The target was a bacterial protein containing a TonB C-terminal domain. Its binding site combined exposed β-strands with a neighboring helical surface rich in hydrophobic side chains. The binder was a nanobody, and numbering runs sequentially along each chain. All structures were computed, and every outcome is a prediction from a modeled interface score rather than a measurement.

Target sequence: MLRHPDIQYFVLLKRVFKTTFDPIGALRAAFTNNQITRGSVETVLGVTLDAKGNLAELFVFKSSGISEYDQETLRTIRASAPFSTPPQKLLDAEGVIRMSWTFTVYL

Starting nanobody sequence: QVQLVESGGGPVEAGGSLRLSCAASGRTSSIYAMAWFRQAPGKEREFLSVLFWSSGETSIADSVKGRFTMSRDPAKITVYLQMNGLKPEDTAVYYCAALRLGEGGLGPFGFGTFDWGQGTQVTVSS

Structure prediction before any mutation:
């Protein structure tokens, strides 16, 4: 039952990540080292927040194949914490919200 | 909106093996990935492995790499966790999760949410 207010929480998180994410250095390094072999660079992270918006869990679901890019996506999540308090209805039985977040740059 | 049922847990001796199964039903066509987690008594839930459904590609957490392998049966919308060389510290409730992507999909700053199973207990005796 995701409704308009629930989507707004994810929109808030997206805006924070957009403001914080700075992949330029990692991408320049990857170009210089001939590491870019595709039309895009993408990392998928698992992110868990507790009921107060603190970061409880962070891990890489899918690596981009570029270590510095993956590290920048992880830095983005950590630097964005603590997050706005999640709406109660988004919390699971353990009192956390478990999400994935995909960071994609099209080249 | 995806229902998940784990099975295959139980007692096992140290050094032994178990194969966990997770069958998905419901809106399974929207599944992007399926994953295994575990939670030991008094600890936070720990990510173990993920399988991306369209490609079949897997990723395994470093803590269990070399001992655990994830696979699938696409005909049954089922994933497996093969656990070898089990140790007492592997004792936990093992959870299956299905990742469904939300608005934005795989685009820049896309998000997803998980549907969870009830868990299956694995107990490794020394």
């Amino acid at each position: 039952m995701l409704r308009h207010p629930d989507i707004q929480y994810f929109v808030l998180l997206k805006r924070v990540f957009k403001t914080t994410f700075d992949p330029i250095g990692a991408l320049r390094a990857a170009f210089t080292n001939n590491q870019i072999t595709r039309g895009s660079v993408e990392t998928v992270l698992g992110v868990t927040l507790d009921a107060k918006g603190n970061l409880a869990e962070l891990f890489v679901f899918k690596s981009s194949g570029i270590s510095e890019y993956d590290q920048e996506t992880l830095r983005t999540i950590r630097a964005s914490a603590p997050f706005s308090t999640p709406p109660q209805k988004l919390l699971d039985a353990e009192g956390v919200i478990r999400m994935s977040w995909t960071f994609t740059v099209y080249l | 909106q995806v229902q998940l049922v784990e099975s295959g847990g139980g007692p096992v001796e140290a050094g032994g093996s178990l194969r966990l199964s997770c069958a998905a039903s419901g809106r399974t066509s929207s599944i992007y990935a399926m994953a295994w987690f575990r939670q030991a008594p008094g600890k936070e839930r720990e990510f173990l492995s993920v399988l991306f459904w369209s490609s079949g590609e897997t990723s395994i957490a470093d803590s269990v790499k070399g001992r655990f392998t994830m696979s699938r049966d696409p005909a049954k919308i089922t994933v497996y966790l093969q656990m070898n060389g089990l140790k007492p510290e592997d004792t936990a409730v093992y959870y299956c999760a299905a990742l469904r992507l939300g608005e934005g999909g795989l685009g820049p700053f896309g998000f997803g949410t998980f549907d969870w199973g009830q868990g299956t207990q694995v107990t490794v005796s020394s």

In the starting model, the nanobody's CDR3 loop lay along a target strand, hydrogen bonding to Ser100 and Thr102 and reaching the helical residues Phe10, Phe17 and Lys18. Framework and CDR2 side chains covered the target's Phe59 and Phe61.

## Trial 1

Mutating phenylalanine 114 to proline in CDR3 lowered predicted affinity relative to the starting design. Phe114 had packed against the target's Phe61, Arg98 and Met99, whereas the variant could not be placed reliably. Proline probably removed needed aromatic surface and may also have distorted the backbone.

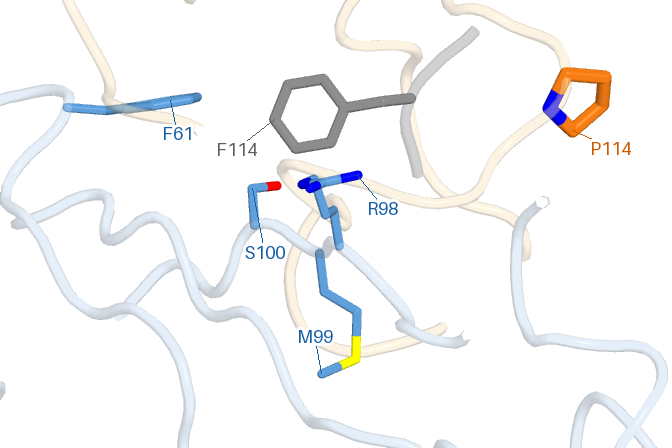
Phenylalanine 114 to proline, overlaid on the earlier pose near target Phe61, Arg98 and Met99, with the old side chain gray, the new one orange and target residues blue. Each close-up shows one of several predicted models, with close polar atoms joined by dashes; some don't hold up in repeat predictions, and the text doesn't count them.

## Trial 2

Tyrosine 32 to glutamine in CDR1, with phenylalanine 111 to proline in CDR3, scored below the starting design. Tyr32 had only grazed the target's Val44, but Phe111 had rested on its Phe10 and Trp101. No dependable pose emerged. Proline lacks a backbone NH and suits strands poorly, making it the likelier cause, although the mutations were not separated.

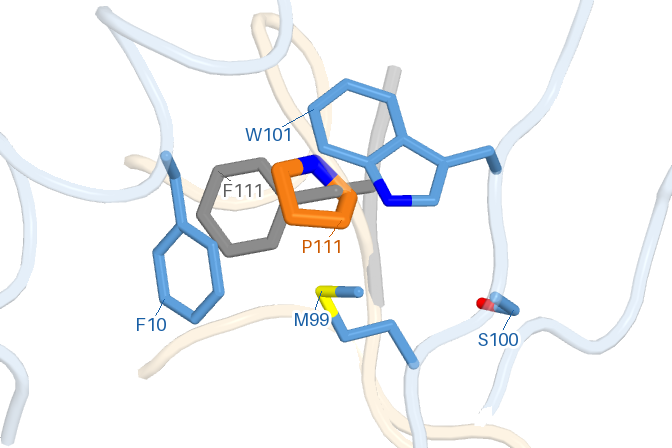
Phenylalanine 111 to proline beside target Phe10, Met99, Ser100 and Trp101.

## Trial 3

Leucine 101 to proline and leucine 106 to phenylalanine, both in CDR3, were together predicted to destabilize the complex. Leu101 had no persistent partner, and Leu106 only brushed the target's Thr102. These sparse contacts do not explain why the variant's placement became uncertain; altered loop shape is one possibility.

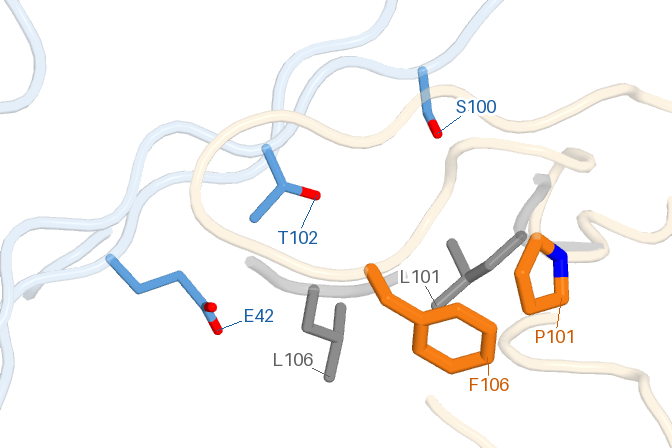
Leucine 101 to proline and leucine 106 to phenylalanine, overlaid on the earlier pose near target Glu42, Ser100 and Thr102.

## Trial 4

Glycine 112 to asparagine was inferior by the score, and the starting design remained the running best. Gly112 had hydrogen bonded through its backbone to the target's Ser100, while the variant had no well-defined binding mode. Such a close approach between chains may favor a residue without a side chain.

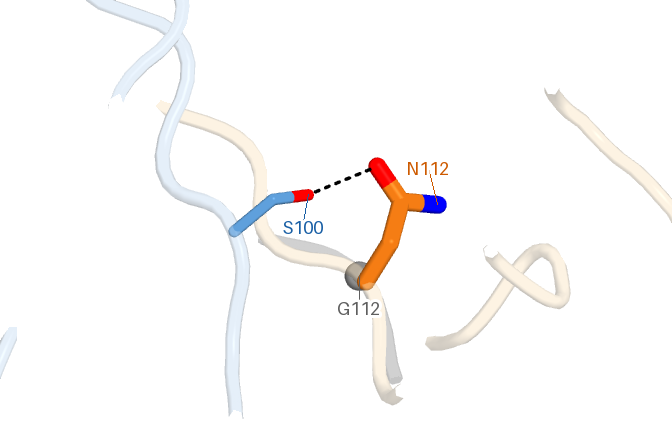
Glycine 112 to asparagine next to target Ser100.

## Trial 5

With glutamate 103 to leucine and glycine 110 to arginine in CDR3, predicted affinity was much higher, and both mutations entered the running best. Arg110 kept glycine's backbone hydrogen bond to the target's Thr102. It also packed on that residue, formed a salt bridge with target Glu42 and hydrogen bonded to target Thr104. Binder position 103 had no stable contact before or after, and the binder's Ala35 gained contact with target Phe61 as its Phe47 lost it.

Arginine's long, charged side chain plausibly suited this polar patch, but neither mutation was tested alone.

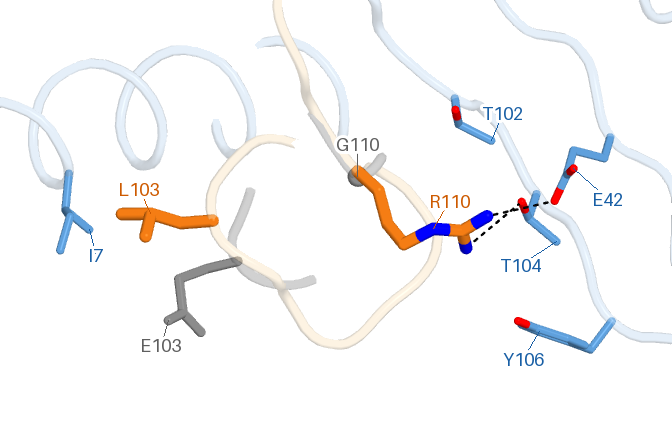
Glycine 110 to arginine and glutamate 103 to leucine, with target Ile7, Glu42, Thr102, Thr104 and Tyr106.

## Trial 6

Phenylalanine 52 to leucine in CDR2, paired with leucine 99 to proline in CDR3, scored far below the running best. Phe52 had lain against the target's Lys62 and Leu99 against its Phe61. The variant's position on the target was unresolved. Both replacements were smaller and may have thinned the hydrophobic cover over these neighboring residues.

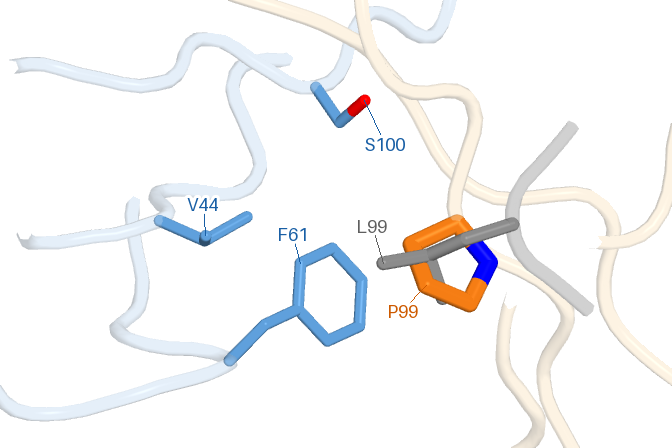
Leucine 99 to proline, overlaid on the earlier pose near target Val44, Phe61 and Ser100.

## Trial 7

Predicted affinity was much lower for phenylalanine 109 to tyrosine combined with glycine 112 to lysine. Phe109 had sat among the target's Lys14, Phe17, Lys18, Phe21, Trp101 and Phe103, with a backbone hydrogen bond to Lys14. No trustworthy pose was obtained. A hydroxyl could be costly in this largely nonpolar pocket, and lysine could crowd the backbone pairing with target Ser100.

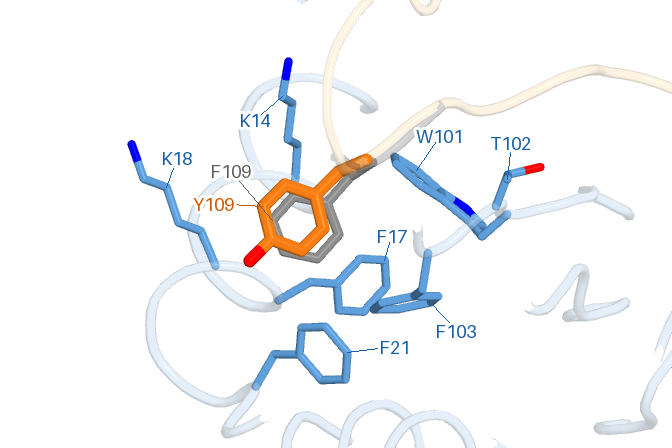
Phenylalanine 109 to tyrosine among target Lys14, Phe17, Lys18, Phe21, Trp101, Thr102 and Phe103.

## Trial 8

Tyrosine 32 to lysine, with alanine 97 to glycine at the base of CDR3, was predicted to destabilize the complex greatly. Tyr32 had made marginal contact with the target's Val44 and Ser100, and Ala97 had packed on its Phe61. The variant could not be positioned with confidence. Losing alanine's methyl group may have loosened that packing, though the lysine could also have contributed.

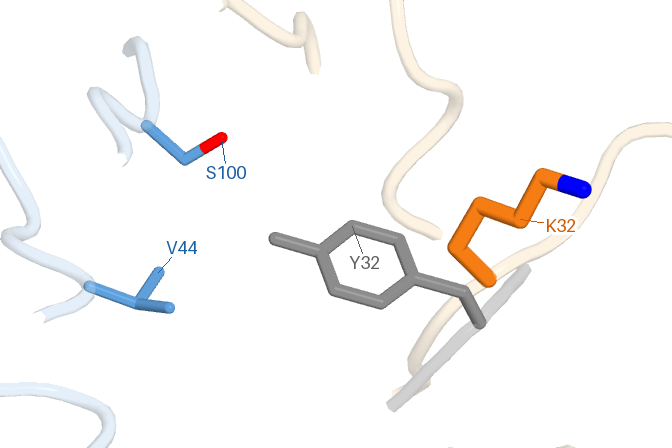
Tyrosine 32 to lysine near target Val44 and Ser100.

## Trial 9

Phenylalanine 111 to leucine left the score essentially unchanged and was not adopted. Leucine preserved the packing on the target's Phe10 and Trp101 and added Met99, while the binder's Ala35 lost contact with target Phe61. A hydrophobic side chain apparently sufficed here without being aromatic.

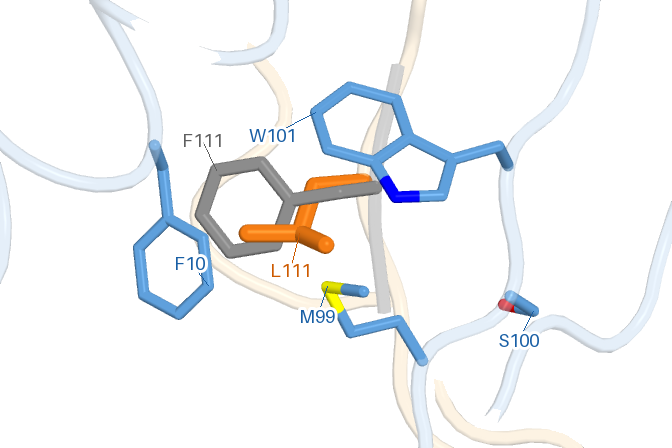
Phenylalanine 111 to leucine beside target Phe10, Met99, Ser100 and Trp101.

## Trial 10

The variant carrying leucine 99 to tyrosine and glycine 105 to alanine was far inferior by the score. Leu99 had contacted the target's Phe61, whereas Gly105 had no lasting partner. Without a reliable pose, the cause was unclear. Tyrosine may have fitted leucine's space poorly, or alanine may have restricted the loop.

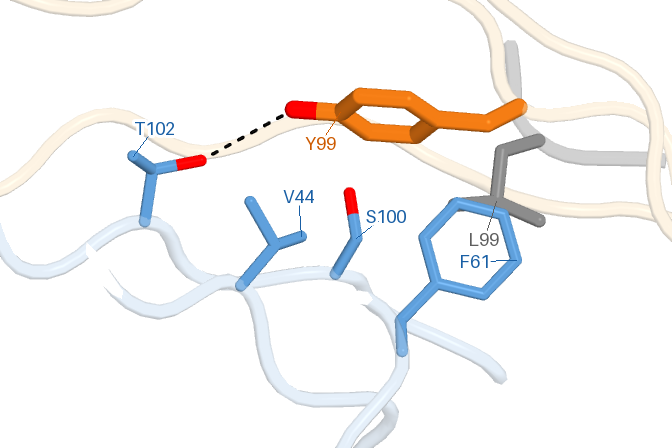
Leucine 99 to tyrosine near target Val44, Phe61, Ser100 and Thr102.

## Trial 11

Glycine 112 to tyrosine sharply lowered predicted affinity. The model no longer settled on a pose, so glycine's hydrogen bonds to the target's Ser100 had no clear counterpart. With the asparagine result, this suggested that polar and aromatic side chains alike hindered the close approach to the strand.

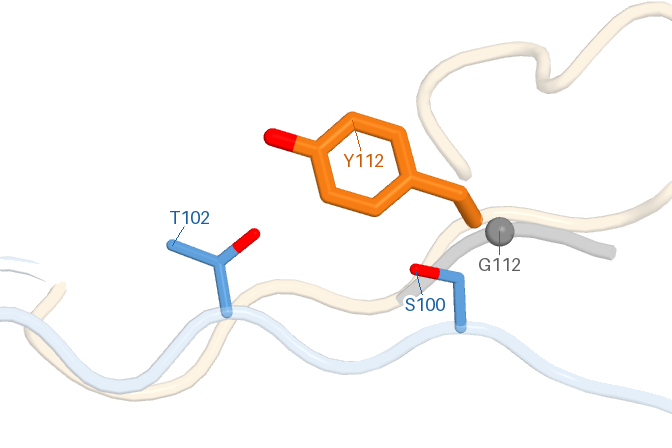
Glycine 112 to tyrosine next to target Ser100 and Thr102.

## Trial 12

Threonine 113 to phenylalanine was predicted to stabilize the complex and joined the running best. Threonine had only skimmed the target's Arg98, Met99 and Ser100, but phenylalanine packed on its Phe10 and Ile97. The larger ring probably buried hydrophobic surface between helix and strand that the small polar residue had left exposed.

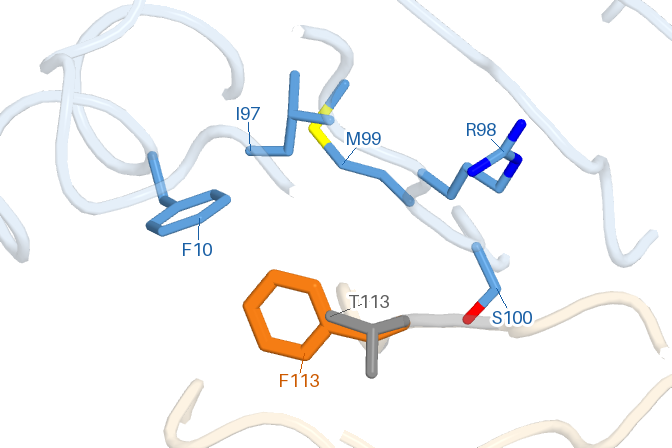
Threonine 113 to phenylalanine with target Phe10, Ile97, Arg98, Met99 and Ser100.

## Trial 13

Glycine 105 to proline plus glycine 112 to glutamine scored well below the running best. Gln112 retained backbone pairing with the target's Ser100, and Pro105 found a new contact with target Val11. The binder's Leu106 and Phe109 gained contacts with target Lys14, while its Trp116 lost a hydrogen bond to target Glu57. These changes do not readily account for so large a decline, but replacing the glycines may have strained the loop.

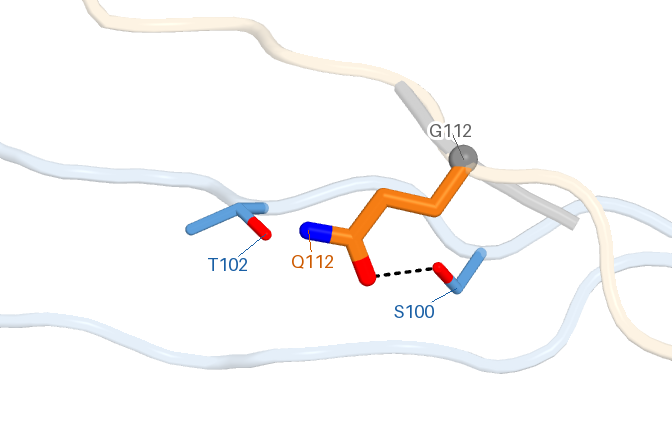
Glycine 112 to glutamine next to target Ser100 and Thr102.

## Trial 14

Leucine 99 to methionine and phenylalanine 109 to tyrosine gave much lower predicted affinity. The binder's Met99 kept contact with target Phe61 and also reached target Val44 and Ser100. Tyr109 stayed in the pocket, gaining the target's Lys14 but losing its Trp101, and the binder's Ala33 replaced Ala97 against target Phe61. Burying a hydroxyl may have been unfavorable, as suggested in trial 7, but tyrosine was never tested alone.

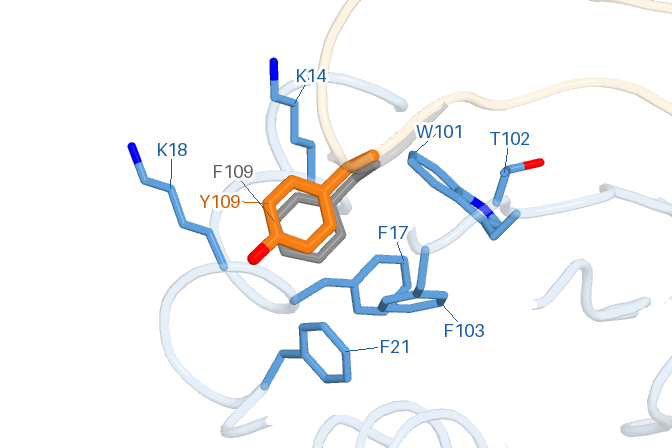
Phenylalanine 109 to tyrosine among target Lys14, Phe17, Lys18, Phe21, Trp101, Thr102 and Phe103.

## Trial 15

A large predicted destabilization followed alanine 97 to aspartate together with arginine 110 to methionine. The variant lacked a credible pose. Aspartate introduced a charge where alanine had met the target's Phe61, and methionine could not reproduce arginine's salt bridge to target Glu42 or its hydrogen bond to Thr104. Either change could have been responsible.

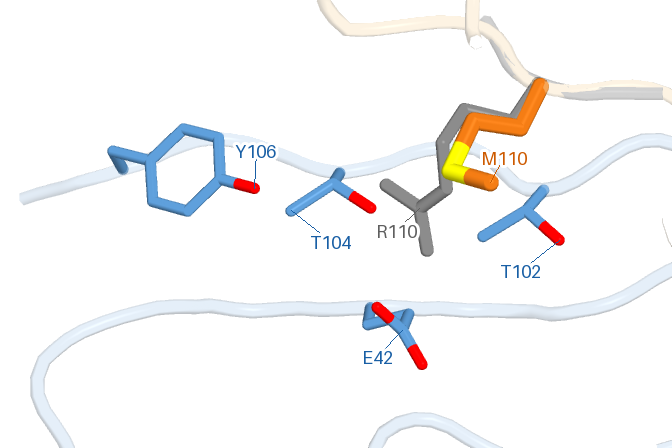
Arginine 110 to methionine near target Glu42, Thr102, Thr104 and Tyr106.

## Trial 16

Glycine 112 to glutamine with phenylalanine 113 to glutamate was markedly inferior by the score. The original residues had paired with the target's Ser100 and packed on its Phe10 and Ile97, respectively, and the variant's placement was uncertain. A carboxylate probably suited that hydrophobic patch poorly, while glutamine may again have strained the loop.

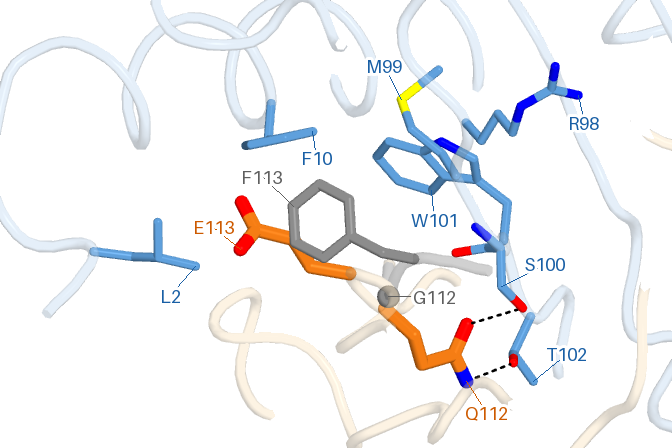
Glycine 112 to glutamine and phenylalanine 113 to glutamate, with target Leu2, Phe10 and Arg98 through Thr102.

## Trial 17

Valine 50 to leucine in CDR2, with phenylalanine 111 to leucine, scored above the running best, and both were retained. Val50 had made only slight contact with the target's Phe61, whereas the longer leucine packed on its Lys62. Leu111 kept target Phe10 and Trp101 and added Met99, which the binder's Phe113 now also contacted. The neutral result in trial 9 points toward Leu50 as the source of the gain, but that trial preceded Phe113, so cooperation between positions 111 and 113 remained possible.

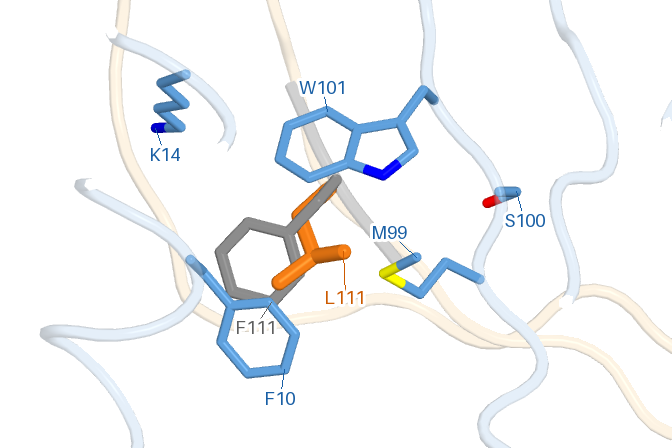
Phenylalanine 111 to leucine beside target Phe10, Lys14, Met99, Ser100 and Trp101.

## Final design and target preferences

The design from trial 17 was the best overall, with a confidently modeled interface and much higher predicted affinity than the start. Its acquired residues were Leu50, Leu103, Arg110, Leu111 and Phe113.

Final nanobody sequence: QVQLVESGGGPVEAGGSLRLSCAASGRTSSIYAMAWFRQAPGKEREFLSLLFWSSGETSIADSVKGRFTMSRDPAKITVYLQMNGLKPEDTAVYYCAALRLGLGGLGPFRLGFFDWGQGTQVTVSS

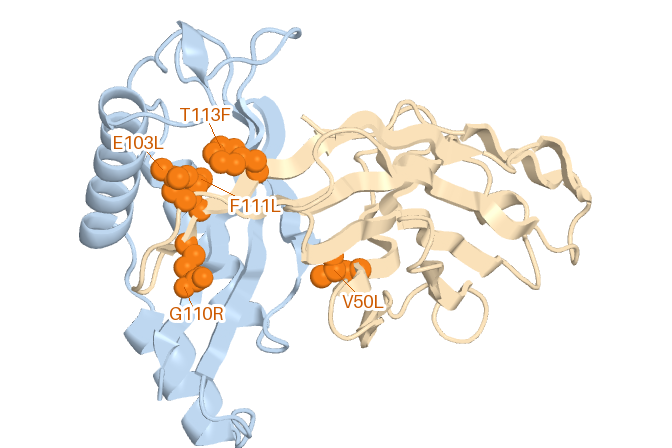
The whole final complex, with the target pale blue, the binder pale orange and side chains differing from the start shown as orange spheres.

The predictions favored a CDR3 that paired with the target like an added strand, with the backbones of binder Pro108, Arg110, Gly112 and Phe114 bonding to target Thr104, Thr102, Ser100 and Arg98, respectively. Glycine was preferred at 112, where every variant with a replacement scored lower. Arginine was favored at 110, although its salt bridge was absent from the final model, in which its companion Leu103 packed on target Leu2 and Ile7.

Around this pairing, the models favored hydrophobic binder side chains: phenylalanine at 109 for the pocket lined by target Phe17, Phe21 and Trp101, leucine or phenylalanine at 111 and phenylalanine at 113 for target Phe10, and phenylalanine at 114 for target Phe61. The binder's Ala35, Phe37, Phe47, Ala97 and Leu99 completed the cover over Phe61, with Leu50 and Phe52 against target Lys62.

The predictions disfavored new prolines in CDR3, any side chain tried at 112, charges facing the hydrophobic patches, tyrosine at 109 and replacement of Leu99. Apart from proline at 114 and the changes at 112, these cautions rest on paired mutations and are correspondingly less certain.